# Substitutions in a minibinder for an Imm33-like domain

The binder covers a patch of β-strands and loops on a bacterial Imm33-like domain-containing protein. This surface combines aromatic and other nonpolar side chains with several acidic ones and an arginine.

Target sequence: MKDHSKINSLQKEKCTLAGSPESYPDESLKIGIALQTKGKQPVTGMRSHPENGTAGWYIWAGEYSEDPDFFKPIHIGHVPDVWPALMPYLALAPGYRFIIDNEGYEDIWHEPVITKK

The starting binder, a helical protein of 94 residues: MSRRERREDRARRRRRARYEADMQLSRLASIQDRIEAIEGPDGEEIRALARRFLEAVAEFGKYAPENPEGVAALRRVIELMDELMERVEEVLNQ

Structure prediction before any mutation:
């Protein structure tokens, strides 16, 4: 994290906008990122329950895949270097999702009854 | 909530539902080769589940996705995909 106070302010802003509790993951925790999809649209993130050294995030761009290697574990502390646009969203509480694109679209919501688990 | 806010909310819910259905279709597409490769009765069962999933997607397509019928149809799509993935994992890990 290059500037923790600025990043934390952005994260708080997204939580406030979405009505989410603030759930700041430790930088040493991992998240699942499909880095090979970076550059595609839209960008989707889903936060499940944290467990086993993960913060519960799964983030990809474009089409979702069930390929076993689709997501790679990335330490949150490395996210600013590999995909900084994700940082504002990472404090959204478990159960929250987001979809964003390169034309200003942004939707953040709690997991609806439509999704299992 | 204003009239504009209600319109925007319906549009968001519609977009979320369509994106969800597209994501479920992408899940099937990503495992299609693996499903086709499974031999025997287990493979036949899994391919039958995939057909039922596609029928549920077609049924979902008949409704405005934010209406009660659309919501129920999308839930069915998700349930069938989850069942399909459970069976695929059981067969491939056993």
């Amino acid at each position: 994290m290059k500037d923790h106070s600025k990043i934390n302010s952005l994260q708080k802003e997204k939580c406030t906008l979405a009505g989410s509790p603030e759930s700041y993951p430790d930088e040493s925790l991992k998240i699942g990122i499909a880095l090979q999809t970076k550059g595609k649209q839209p960008v989707t993130g889903m936060r499940s329950h944290p467990e086993n050294g993960t913060a519960g995030w799964y983030i990809w761009a474009g089409e979702y895949s069930e390929d076993p290697d689709f997501f790679k574990p990335i330490h949150i502390g490395h996210v600013p270097d590999v995909w900084p646009a994700l940082m504002p969203y990472l404090a959204l509480a478990p159960g929250y999702r987001f979809i964003i694109d390169n034309e200003g679209y942004e939707d953040i919501w709690h997991e609806p009854v439509i999704t299992k688990k | 909530m204003s009239r504009r806010e209600r319109r925007e909310d319906r549009a968001r819910r519609r977009r979320r539902a369509r994106y969800e259905a597209d994501m479920q279709l992408s899940r099937l597409a990503s495992i299609q080769d693996r499903i086709e490769a499974i031999e025997g009765p287990d493979g036949e069962e899994i391919r039958a589940l995939a057909r039922r999933f596609l029928e549920a997607v077609a049924e979902f397509g008949k409704y405005a996705p934010e209406n009660p019928e659309g919501v129920a149809a999308l839930r069915r799509v998700i349930e069938l995909m989850d069942e399909l993935m459970e069976r695929v994992e059981e067969v491939l890990n056993q």

All structures and binding effects described here are predicted by computation, and none is measured. Each mutant is made from and compared with the reference, meaning the best design so far, initially the starting binder. Substitutions are always in the binder.

1. Binder R16, on helix 1, forms a salt bridge with target D107 and rests against target W109. What does R16W do? The calculation strongly disfavors it, and the mutant has no reliable placement on the target. A likely reason is that tryptophan gives up the charge pairing and puts a rigid ring where a flexible chain lay.

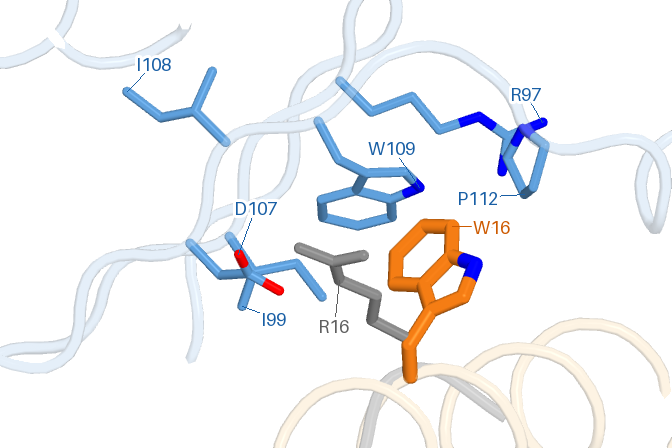
R16W overlaid on the reference pose, with the old side chain in gray, the new one in orange and target residues, including D107 and W109, in blue. In every panel, a dashed line is a polar contact in that particular model; the discussion ignores those that don't recur across predictions.

2. Binder S26, also on helix 1, only grazes target E63 and Y64. How does S26A fare? It is predicted to be very harmful, leaving the binding position uncertain. Alanine removes just a hydroxyl group, and the light contacts of the serine do not explain so large an effect.

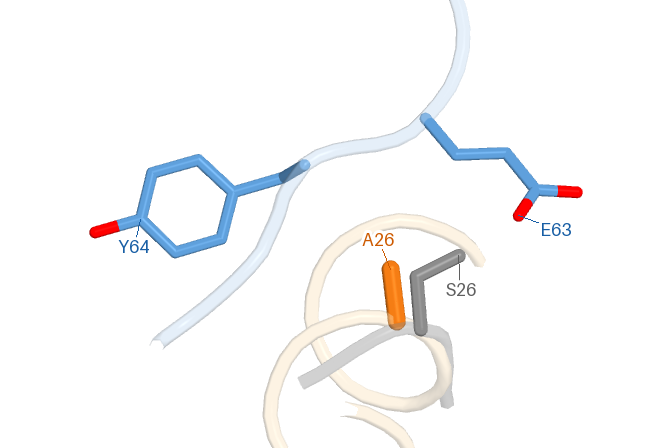
S26A overlaid on the reference pose, beside target E63 and Y64.

3. Earlier in helix 1, binder R12 hydrogen-bonds to the backbone of target E106 and pairs with target D107. What follows from R12Y? The mutant is heavily disfavored, and no dependable bound arrangement emerges. Neutral tyrosine probably cannot replace arginine next to the acidic D107. The starting binder remains the reference.

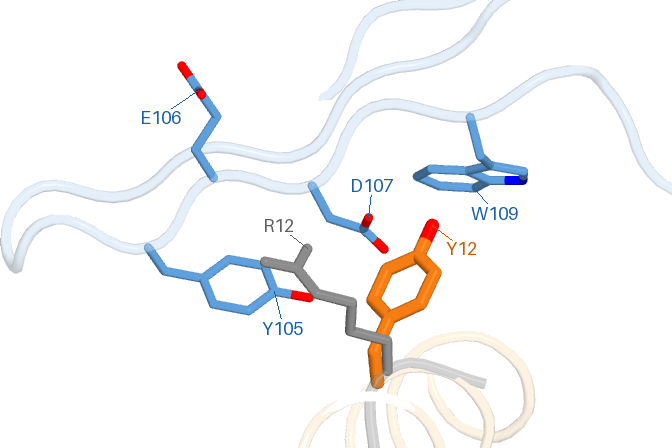
R12Y overlaid on the reference pose, near target Y105, E106 and D107.

4. Binder R15, on helix 1, lies against target Y105 and hydrogen-bonds to it. What is the effect of R15K? It is predicted to be very helpful, and this mutant becomes the reference. Lysine stays against Y105 and makes a salt bridge with target D101. The binder shifts: its R12 and R16 gain backbone hydrogen bonds with Y105, R12 also leans on that residue, and its E20 loses a salt bridge to target R97. The shorter cation may reach D101 in a way that seats the helix better.

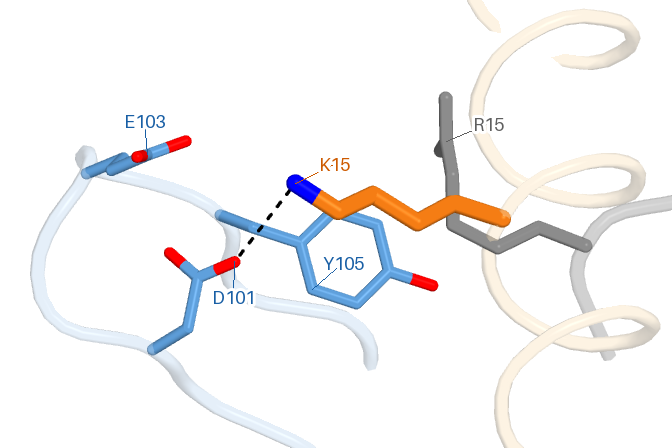
R15K with target D101, E103 and Y105.

5. Binder R16 now touches target D107 and W109, with a salt bridge to D107 and a backbone hydrogen bond with target Y105. What happens with R16K? The calculation disfavors it by a wide margin. Lysine keeps the salt bridge and the W109 contact, but the backbone bonds with Y105 vanish here and at binder R12, which also lies less closely on D107. Charge alone seems insufficient, and arginine's reach and flat guanidinium group may help position the helix.

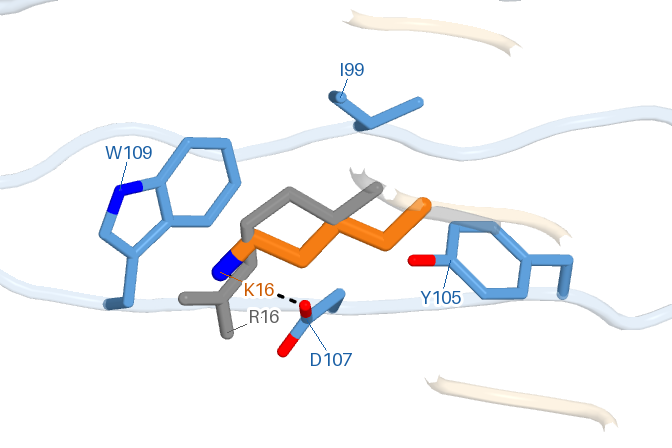
R16K with target Y105, D107 and W109.

6. Binder Y19, on helix 1, sits among target P42, I99 and Y105 and hydrogen-bonds to target D101. How does Y19H compare? It is predicted to be harmful. Histidine keeps only I99 of those partners and bonds to target T44. Binder R12 and R16 lose their backbone bonds with Y105, while binder R12 and E20 return to target E106 and R97, respectively. The smaller ring probably fills the site too poorly to hold the reference arrangement.

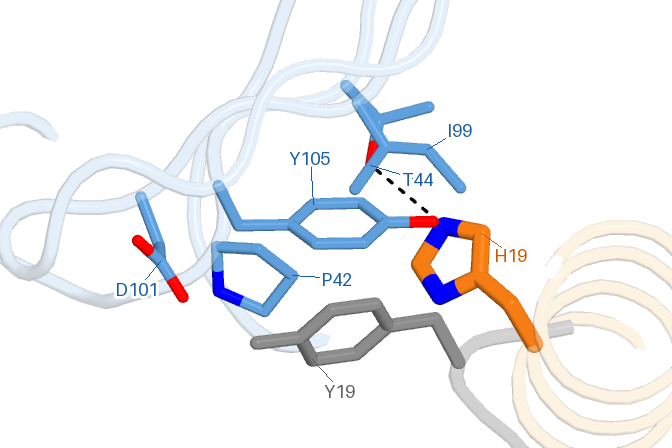
Y19H among target P42, T44, I99, D101 and Y105.

7. Binder E20, on helix 1, has no lasting target contact in the reference. What does E20M bring? The calculation favors it, and it is carried forward with R15K. Methionine settles against target M46 and W109, although binder S26 loses a hydrogen bond to the backbone of target Y64. A flexible nonpolar chain plausibly suits these hydrophobic neighbors better than a carboxylate does.

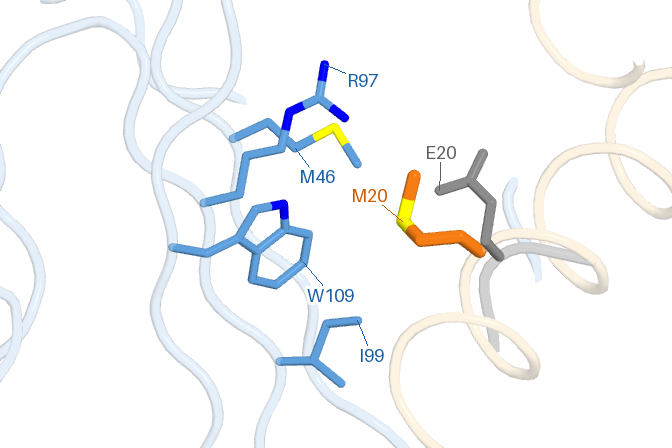
E20M with target M46, R97, I99 and W109.

8. Binder N67, in a loop, makes no regular contact with the target, while binder M85, on helix 3, touches target E66. What do N67G and M85V do together? The pair is predicted to be helpful, and both substitutions join the reference. Glycine gains no contact, valine still touches E66, and binder E89 comes close to that like-charged residue. These contacts do not explain the gain, and neither substitution can be credited alone.

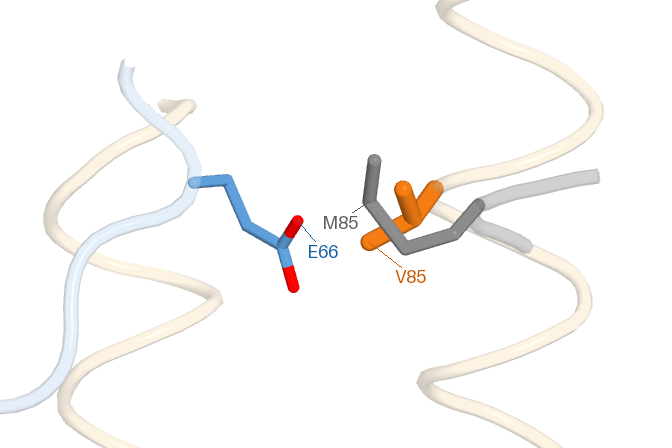
M85V beside target E66.

9. Binder K15 pairs with target D101 and E103 and rests on target Y105, while binder R16 engages target Y105, D107 and W109. How does K15L with R16E turn out? It is strongly disfavored, and the calculation cannot place the binder with confidence. Removing two positive charges and adding a negative one probably sets the helix against this acidic patch, though the two effects cannot be separated here.

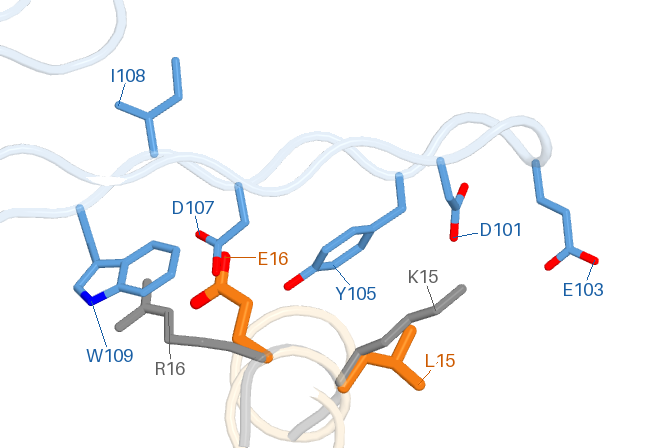
K15L and R16E overlaid on the reference pose, near target D101, E103, Y105 and D107.

10. Farther along helix 1, binder R27 lies against target Y64 and E66 and forms a salt bridge with E66, whose backbone accepts a hydrogen bond from binder R34. What comes of R27Y with R34Y? The predicted harm is large. The binder moves, leaving its Y27 against target R97 and its Y34 without a stable partner. Binder R16, Y19 and M23 pick up contacts, but the backbone bonds of binder R12 and R16 with target Y105 disappear. Losing the hold on E66 may let the helix slide, although either substitution could be responsible.

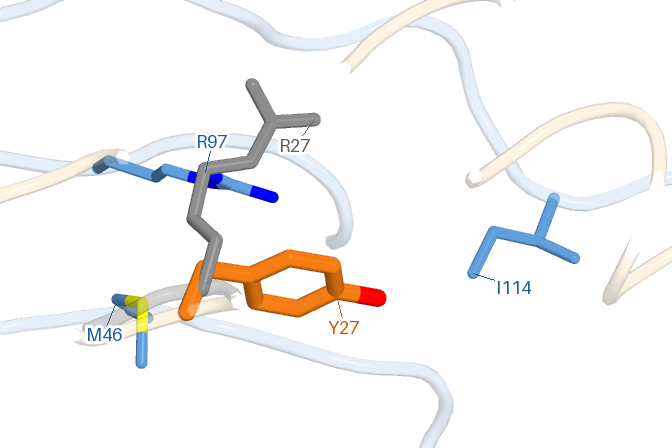
R27Y near target M46, R97 and I114, with the reference binder overlaid on the mutant's pose.

11. Binder R16 spans target D107 and W109 and has its backbone bond with target Y105. Where does R16V rank? The calculation puts it far below the reference, with no well-defined docking. Valine is short, uncharged and less suited to helices, so it presumably cannot maintain arginine's contacts.

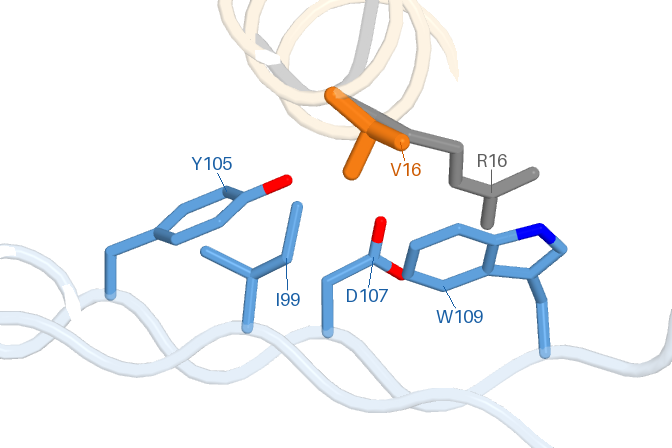
R16V overlaid on the reference pose, near target Y105, D107 and W109.

12. Binder S26 now rests against target E63 and Y64, and binder L54, on helix 2, has no consistent target contact. What results from S26A with L54F? The pair is predicted to be harmless but no real help, so the reference stays. Alanine retains the E63 contact, and phenylalanine gains none. The contrast with mutant 2 suggests that the current interface tolerates loss of the hydroxyl better, though compensation by L54F is also possible.

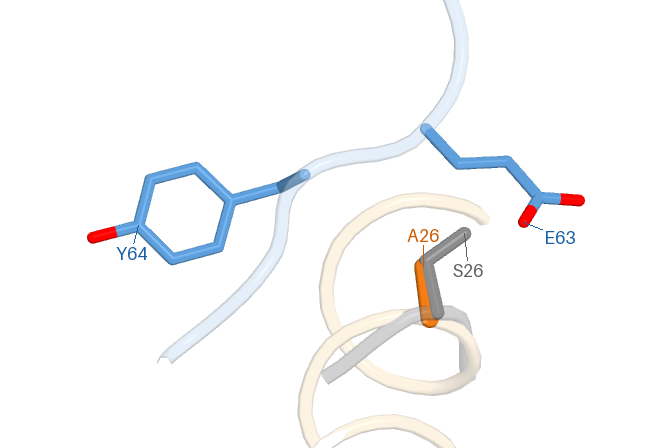
S26A with target E63 and Y64.

13. Binder K15 bridges target D101 and E103 while lying along target Y105. How is K15N judged? It is sharply disfavored by the calculation, and the bound position becomes unclear. Asparagine is polar, but it probably lacks both the length and the charge needed to engage the two carboxylates.

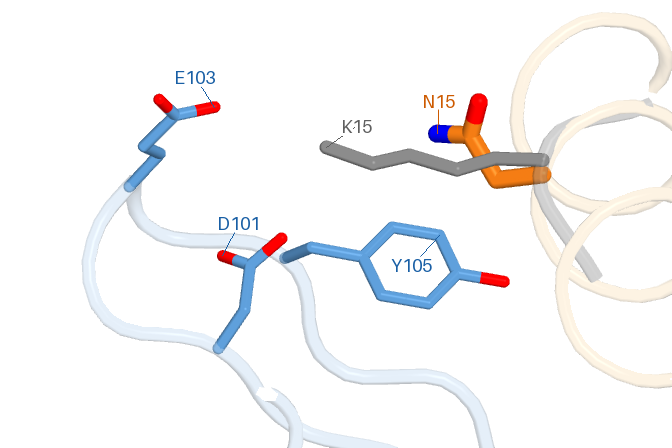
K15N overlaid on the reference pose, near target D101, E103 and Y105.

14. Binder Y19 contacts target P42, I99, Y105 and D101, and binder V85 touches target E66. What do Y19M and V85R produce? Together they are predicted to be very harmful. Methionine meets target T44, I99 and W109, and arginine gains a salt bridge with E66. However, the binder shifts, its K15 loses both salt bridges, and its R12 loses the backbone bond with Y105. As with Y19H, removing tyrosine may unsettle its neighbors, but V85R could share the blame.

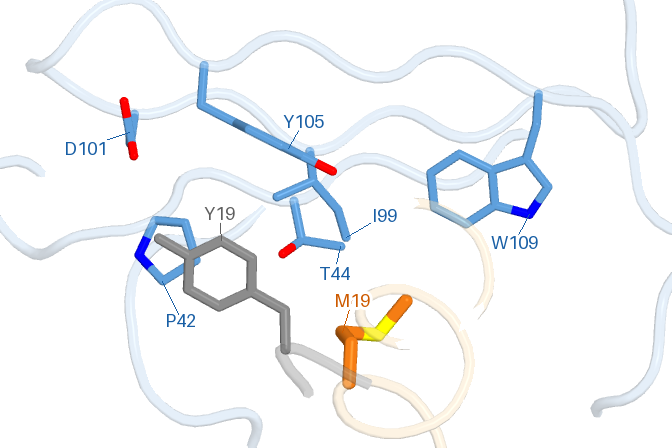
Y19M among target P42, T44, I99, D101, Y105 and W109.

15. Binder M20 nestles against target M46 and W109. What does M20Y change? The calculation disfavors it. Tyrosine keeps both contacts, adds target I99 and hydrogen-bonds to target R97, while binder R34 loses its bond to the backbone of target E66. The bulkier ring may gain local contacts at the expense of the fit farther along the helix.

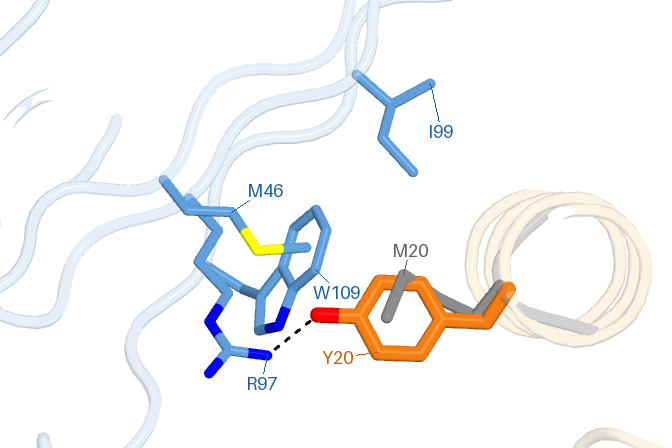
M20Y with target M46, R97, I99 and W109.

16. Binder R16 pairs with target D107 and also contacts target Y105 and W109. What about R16Y? It is predicted to do great harm, and no trustworthy binding geometry results. Like tryptophan, tyrosine offers a flat surface without a positive charge, and this site appears to need both.

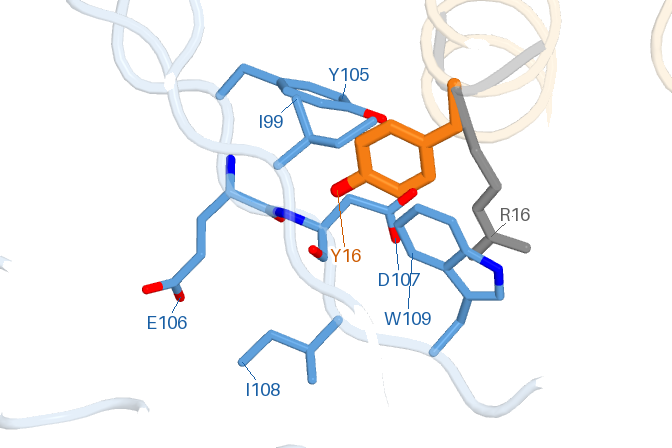
R16Y overlaid on the reference pose, near target Y105, D107 and W109.

The best design overall is mutant 8, which carries R15K, E20M, N67G and M85V. The calculation favors it greatly over the starting binder and models its interface with confidence.

Its sequence: MSRRERREDRARRRKRARYMADMQLSRLASIQDRIEAIEGPDGEEIRALARRFLEAVAEFGKYAPEGPEGVAALRRVIELMDELVERVEEVLNQ

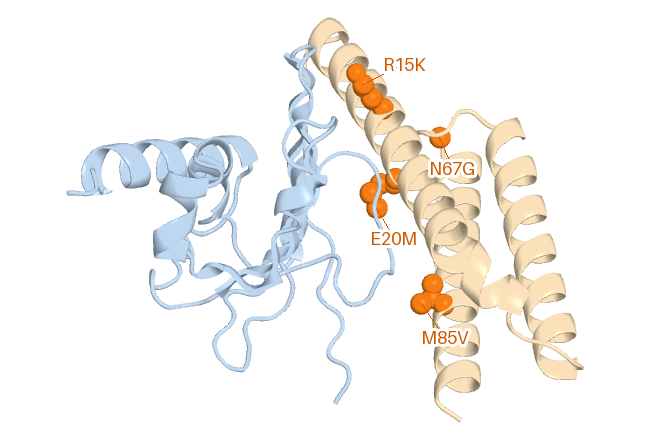
The final complex, with the target in pale blue, the binder in pale orange and the side chains changed by R15K, E20M, N67G and M85V as orange spheres.

For this target, the predictions favor a binder whose first helix presents a nonpolar center with positive charge on either side. Facing target D101, E103, Y105 and D107, they favor binder R12, K15 and R16. The cations are not interchangeable: lysine does far better than arginine at position 15, and the reverse holds at 16. In the center, they favor binder Y19 against target P42, I99 and Y105, and the flexible binder M20 against target M46 and W109. Binder M23 covers target M46, W60 and Y64, but is never varied.

Beyond the center, binder R27 and R34 hold target E66 and are favored as a pair over tyrosines. Binder G67 and V85 are likewise supported only as a pair. The predictions argue against neutral or acidic replacements for the interface cations, against replacing binder Y19, and against an acid or a bulky ring at binder position 20. A new local contact is no guarantee of better predicted binding when contacts elsewhere along the helix are lost.